Mutating a minibinder against the ribosomal processing cysteine protease Prp

The target is Prp from Eubacteriales: MIKINIGKDSAGTIRTFVVKGHAGFAEEGSDIVCSAISAIAYTAVGAIEELIGLKGFFKQKNGFMSCKLDMELSPEKRHDANVIMATAEIGFKQIEFAYPDYVKVLDEEV

The starting binder, 70 residues long: SNFPKAVEIIHYLLKAFADKRGSADAKDQAYKIFDKYPPSKIKTPKDFLEFLASIYKAFVKNGLFKKFSS

The two are predicted to dock like this:
């Protein structure tokens, strides 16, 4: 199972997502559910890098991705980051809805 | 309820990413996938997964993404 932890502050702003594990839908390296979740996560990271100009917020290793936007941002940049993060959350939840045995999206307060 | 909008945004961002960071070969492979899966053909989460898995594999092969798991 892939677990996706979405960290939200008290205002509901998404500040983090952490993706851990393996879906177990198919063989590792060929798992299309893992591939889909990874593509959504990398899209969000790429958009934050290119459209907001941030670096150093993303960490990755085998079966693990962490996007953390804990730094201070201008209100405009925080808003734009939240639009990107909310888009990723929608994508993650759609895959969870279709593949509930393989993906779990969890909300956390940060 | 916001699924069609999220599909359009993600599809657009993936295309922009290929245009900005892709080699000519990477863009050629990616455009074949974008042509096969225009936003108008991505109606269900299954369609979305097929599109995402296809673009992920092309982007990993071309060094635009790193492998999530080996």
């Amino acid at each position: 199972m892939i677990k996706i932890n979405i960290g939200k502050d008290s205002a509901g702003t998404i500040r983090t997502f952490v993706v851990k594990g393996h879906a177990g839908f198919a063989e590792e390296g060929s798992d299309i559910v893992c591939s889909a979740i990874s593509a959504i996560a990398y899209t969000a990271v790429g958009a934050i890098e290119e459209l907001i100009g941030l670096k150093g917020f993303f960490k990755q290793k085998n079966g693990f991705m962490s996007c953390k936007l804990d730094m201070e941002l201008s209100p405009e940049k925080r808003h734009d980051a939240n639009v990107i993060m909310a888009t990723a959350e929608i994508g993650f939840k759609q895959i969870e809805f279709a593949y509930p045995d393989y993906v779990k999206v969890l909300d956390e307060e940060v | 309820s916001n699924f069609p909008k999220a599909v359009e945004i993600i599809h657009y961002l993936l295309k922009a990413f290929a245009d900005k960071r892709g080699s000519a070969d990477a863009k050629d492979q990616a455009y074949k996938i974008f042509d096969k899966y225009p936003p108008s053909k991505i109606k269900t989460p299954k369609d979305f997964l097929e599109f995402l898995a296809s673009i992920y594999k092309a982007f990993v092969k071309n060094g635009l993404f790193k492998k999530f798991s080996s």

All structures and effects on binding described here were computed, not measured in a laboratory.

Round 1. With Arg21→Leu + Leu49→Tyr, predicted binding weakened sharply, and the starting design stayed. Arg21, on the binder's first helix, had formed salt bridges with the target's Glu49 and Glu50. Leu49, on its third helix, had nestled among the target's Ile32, Val33, Ala36, Ile95 and Tyr99. The variant could not be placed reliably, so lost charge pairing and crowding by tyrosine both remained possible causes.

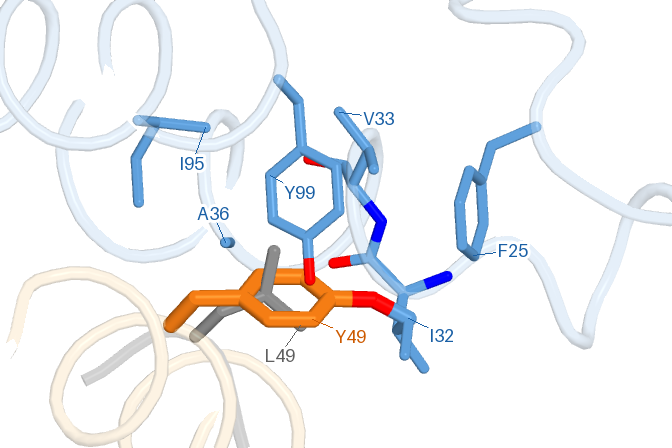
Leu49→Tyr near the target's Ile32, Val33, Ala36, Ile95 and Tyr99, with the old side chain gray, the new one orange and target residues blue. Throughout, dashed lines are the polar contacts of just the one model drawn; only those that persist from model to model count as bonds in the text.

Round 2. The short version for Ile10→Phe + Phe48→Trp: likely much better binding, and both were kept. On the first helix, Phe10 reached the target's Ile40, Thr43 and Ala88 as well as Thr87, isoleucine's only partner. On the third, Trp48 settled against the target's Ile40, Gly91 and Ile95, which phenylalanine had only grazed, and hydrogen-bonded to the Gly91 backbone. Together they probably filled this largely nonpolar surface more completely.

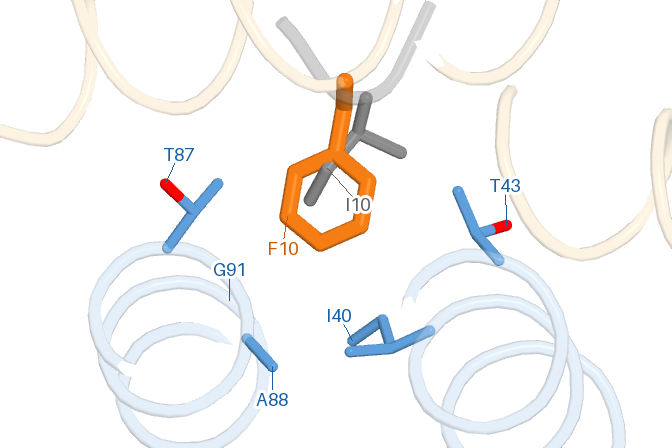
Ile10→Phe with the target's Ile40, Thr43, Thr87, Ala88 and Gly91.

Round 3. With Leu52→Val + Ala53→Trp in place, the target was predicted to be engaged far less well than by the best design so far, and both were dropped. Shortening position 52, on the third helix, kept the target's Ala36 but gave up Ala39 and Ile40. Trp53, for all its bulk, touched only the target's Ile32, as alanine had. The binder's Leu49 also lost contacts, suggesting that the helix sat less snugly.

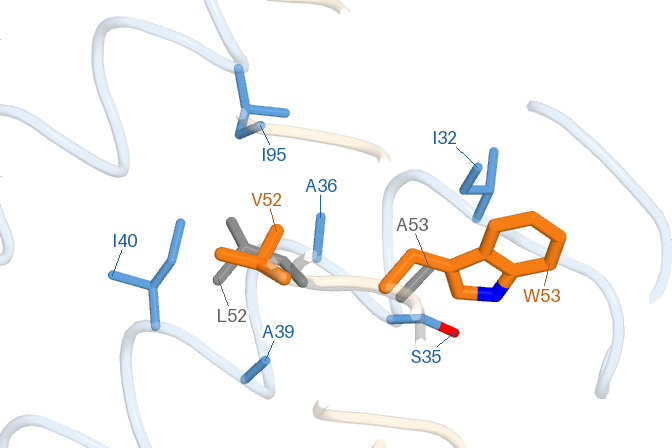
Leu52→Val + Ala53→Trp beside the target's Ile32, Ala36, Ala39 and Ile40.

Round 4. For the Phe17→Leu variant, predicted affinity improved, and it became the best design so far. The first-helix phenylalanine had rested only on the target's Gly46, whereas leucine also met Thr43 and Glu50. The binder's Leu13 regained a contact with the target's Thr43 lost in round 2. A smaller, flexible side chain apparently fitted this helix face better than a rigid ring.

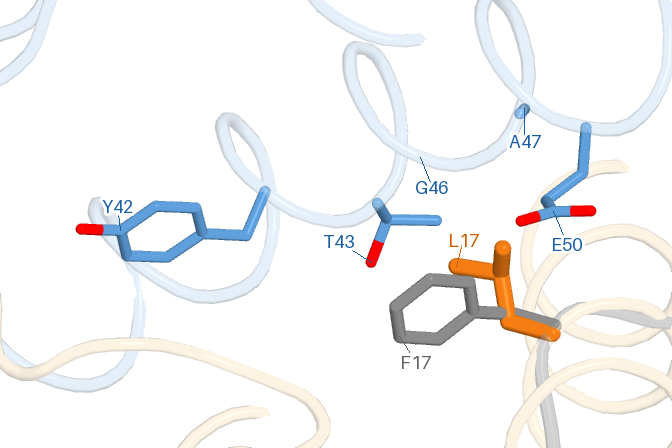
Phe17→Leu with the target's Thr43, Gly46 and Glu50.

Round 5. The Arg21→Glu + Phe68→Arg variant's engagement with the target likely faded badly, and it was discarded. Glu21 replaced the salt bridges with a negative charge beside the target's Glu50. Phe68, in the binder's C-terminal tail, had lain against the target's Val19, Ser38, Gly63, Phe64 and Met65, pairing backbones with Gly63. Arg68 moved to the target's Val45, Phe58 and Glu49, and the tail lost its other backbone hydrogen bonds. Either repulsion or the displaced tail could have been responsible.

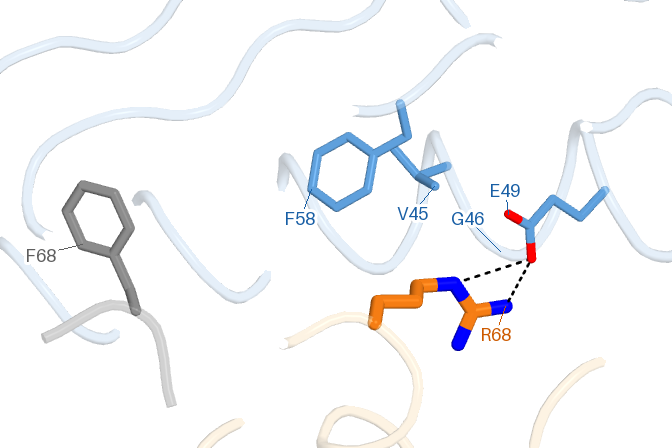
Phe68→Arg near the target's Val45, Glu49 and Phe58, with the old binder laid onto the new pose.

Round 6. The predicted consequence of Phe10→Tyr + Leu52→Thr was preserved binding, and neither was adopted. Tyr10 kept the ring's contacts and added a hydrogen bond to the backbone of the target's Ile40. Thr52 held the target's Ala36 and Ile40 but lost Ala39. A gain may have offset a loss, or both may have mattered little.

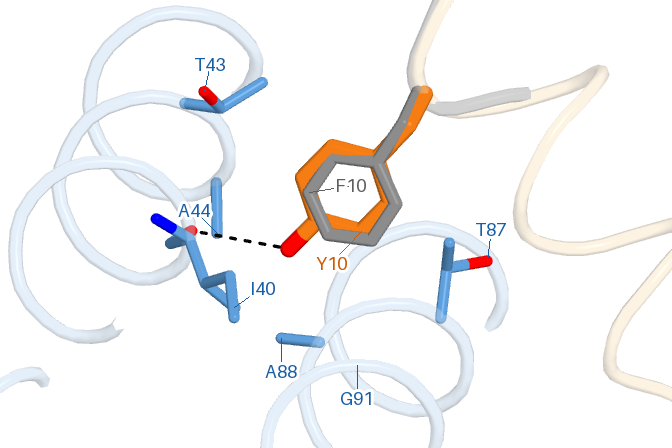
Phe10→Tyr among the target's Ile40, Thr43, Thr87 and Ala88.

Round 7. With Lys67→Pro, modelled binding held steady, and lysine stayed. This tail residue had only brushed the target's Tyr42 and Gln60, and proline still brushed Tyr42, so there was probably little to lose.

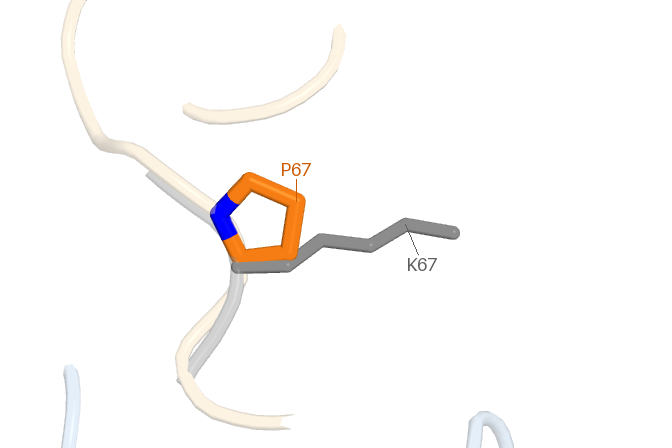
Lys67→Pro, with no target residue close enough to be drawn.

Round 8. The short version for Ala6→Asn + Leu14→Val: likely worse binding, so neither was kept. On the first helix, Asn6 added the target's Thr87 to alanine's contact with Ile90, and Val14 still touched Thr43. However, the binder's Leu13 and Leu17 both lost the target's Thr43, and Leu17 lost Glu50. The helix may have shifted, and both new residues are also poorer helix formers.

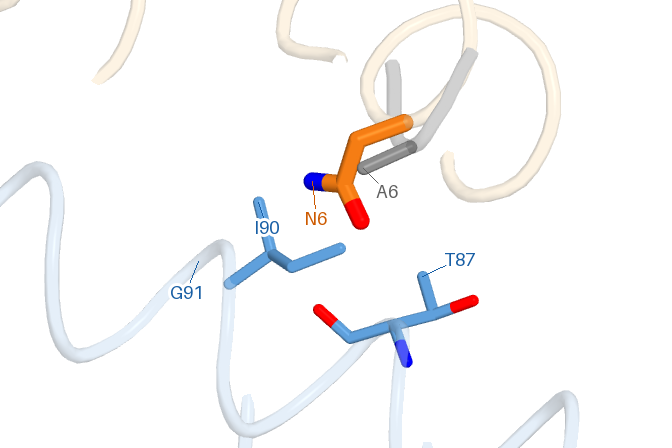
Ala6→Asn beside the target's Thr87, Ile90 and Gly91.

Round 9. With Ala6→Gln in place, the target was predicted to be engaged less well than by the best design so far, and alanine stayed. Glutamine kept the target's Ile90 and both touched and hydrogen-bonded to Thr87, so the contacts did not explain the decline. Taken with round 8, it suggested a cost to burying a larger polar group here.

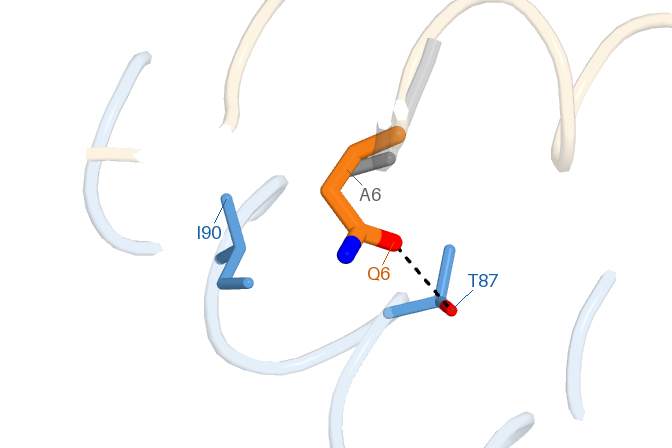
Ala6→Gln with the target's Thr87 and Ile90.

Round 10. For the Trp48→Leu + Ser69→Tyr variant, computed affinity improved, and both were carried forward. Leu48 gave up tryptophan's packing and hydrogen bond, only skimming the target's Gly91 and Gln94. In the tail, where serine had made glancing contacts, Tyr69 lay against the target's Gly21, His22, Cys34 and Gly63 and hydrogen-bonded to the Gly21 backbone. The tyrosine seemed the likelier source of the gain, though it was never tested alone.

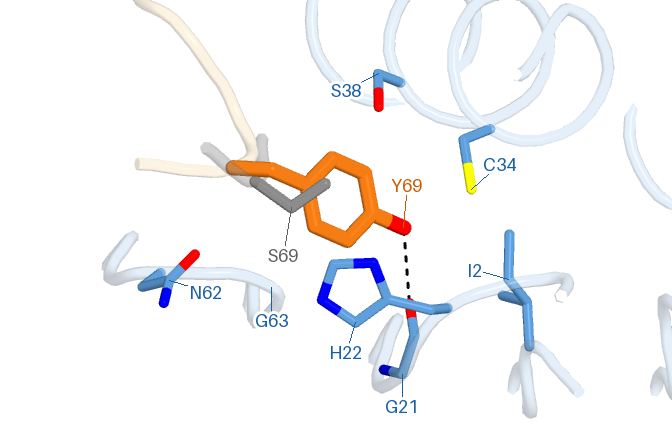
Ser69→Tyr with the target's Gly21, His22, Cys34 and Gly63.

Round 11. The Leu48→Met + Ala53→Gly variant's engagement with the target likely remained steady, and it was not taken up. Met48 hardly reached the target's Gly91, and Gly53 reduced alanine's packing on the target's Ile32 to a light touch. Neither third-helix side chain seemed to be contributing much.

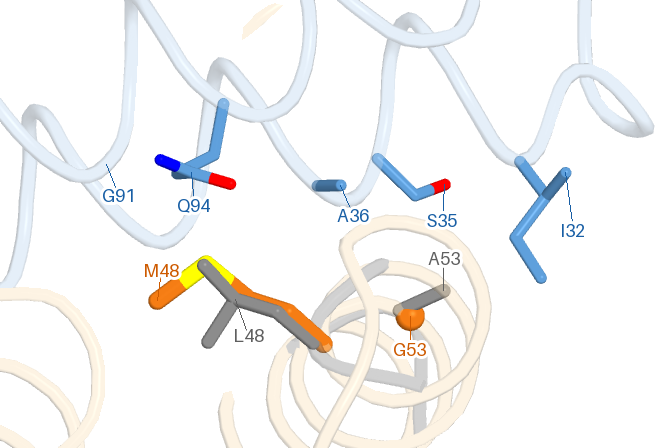
Leu48→Met + Ala53→Gly near the target's Ile32, Ala36, Gly91 and Gln94.

Round 12. The predicted consequence of Phe10→Leu + Leu49→Ala was preserved binding, and the best design so far stood. Leu10 kept the target's Thr87 but lost Ile40 and Gly91, while Ala49 retained only Tyr99 from leucine's hydrophobic cluster. New contacts from the binder's Pro45 to the target's Phe97 and Ala98, and from its Leu48 to the target's Ile95, may have compensated.

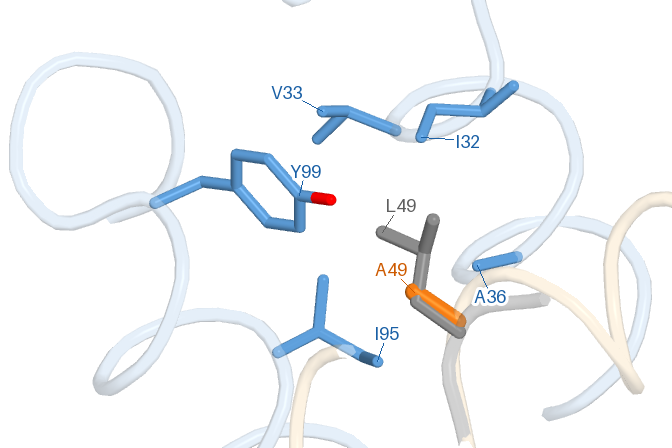
Leu49→Ala with the target's Ile32, Val33, Ala36, Ile95 and Tyr99.

Round 13. With Lys20→Ser + Leu49→Val, predicted binding held steady, and neither was retained. Lys20, on the first helix, had leaned on the target's Glu50 and Leu51, whereas serine scarcely reached Glu50. Val49 kept all of leucine's partners except the target's Val33. Again, a smaller nonpolar residue seemed sufficient at position 49.

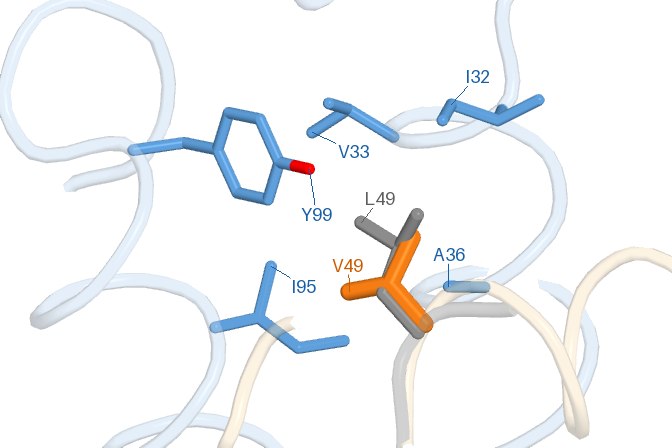
Leu49→Val among the target's Ile32, Val33, Ala36, Ile95 and Tyr99.

Round 14. The short version for Phe65→Met + Ser70→Gln: likely no change, so neither was kept. In the tail, Met65 stayed on the target's Tyr42 and traded Ala39 for Thr43, one nonpolar side chain standing in for another. Gln70 preserved serine's contact and hydrogen bond with the target's Asn62, presumably because that bond used the binder's backbone.

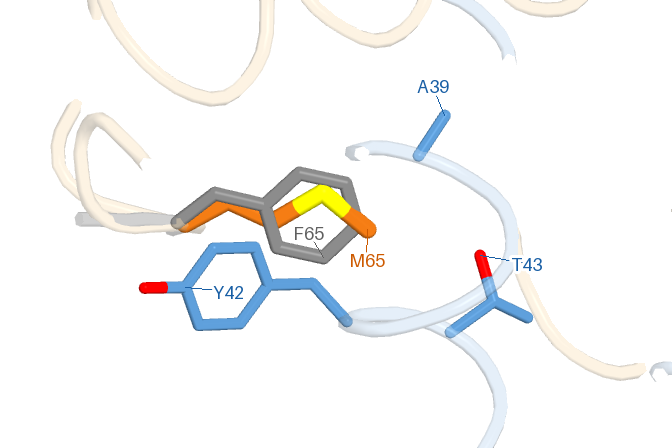
Phe65→Met beside the target's Ala39, Tyr42 and Thr43.

Round 15. With Ser1→Lys + Phe68→Ile in place, the target was predicted to be engaged far less well than by the best design so far, and both were dropped. The N-terminal residue made no lasting contact in either form. Ile68 kept most of the ring's partners but lost the target's Val19 and a backbone hydrogen bond to Gln60. Position 68 was the likelier cause, as a short, branched side chain may not fill this site as deeply as a ring.

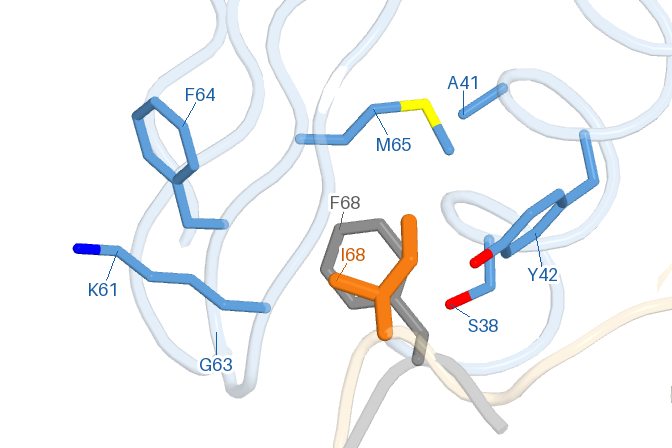
Phe68→Ile with the target's Ser38, Tyr42, Gly63, Phe64 and Met65.

Round 16. For the Leu52→Asp variant, predicted affinity declined steeply, and leucine stayed. It had been covering the target's Ala36, Ala39 and Ile40, and with aspartate no dependable pose emerged. Since neutral threonine had been tolerated in round 6, the likely problem was burying a charge against this nonpolar patch.

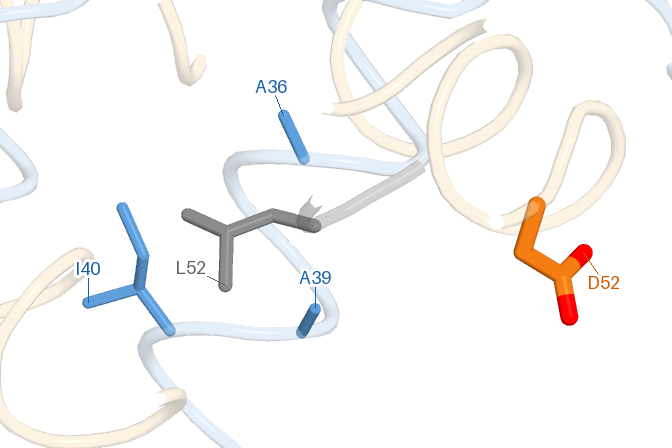
Leu52→Asp near the target's Ala36, Ala39 and Ile40, with the variant laid onto the earlier design's pose.

The best design overall came from round 10 and differed from the start by Ile10→Phe + Phe17→Leu + Phe48→Leu + Ser69→Tyr. It had a confidently modelled interface and was predicted to bind far better than the starting design.

Its sequence: SNFPKAVEIFHYLLKALADKRGSADAKDQAYKIFDKYPPSKIKTPKDLLEFLASIYKAFVKNGLFKKFYS

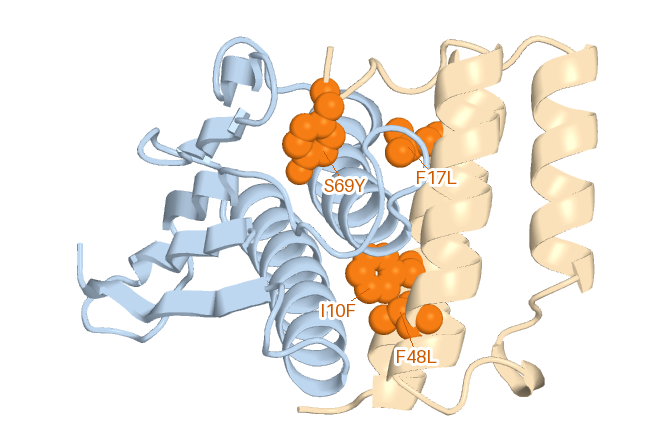
The whole final complex, with the target pale blue, the binder pale orange and side chains that differ from the start as orange spheres.

The predictions favor a binder that covers this target's helices with mostly nonpolar side chains and anchors its tail with aromatic rings. On the binder's first helix, they favor alanine at 6, leucine over phenylalanine at 17, and probably arginine at 21, facing the target's Glu49 and Glu50. Position 10 suits a sizeable hydrophobic residue, though not necessarily a ring. On the third helix, position 52 needs an uncharged side chain such as leucine over the target's Ala36, Ala39 and Ile40, while 49 accepts leucine or something smaller. In the tail, they favor Phe68 reaching the target's Val19, and Tyr69 against the target's Gly21, His22 and Cys34. Binder positions 20, 48, 65, 67 and 70 appear more forgiving.

The predictions argue most directly against aspartate at binder position 52 and glutamine at 6. From paired mutations, and so less certainly, they also discourage replacing Arg21 or Phe68 and putting large aromatics at 49 or 53.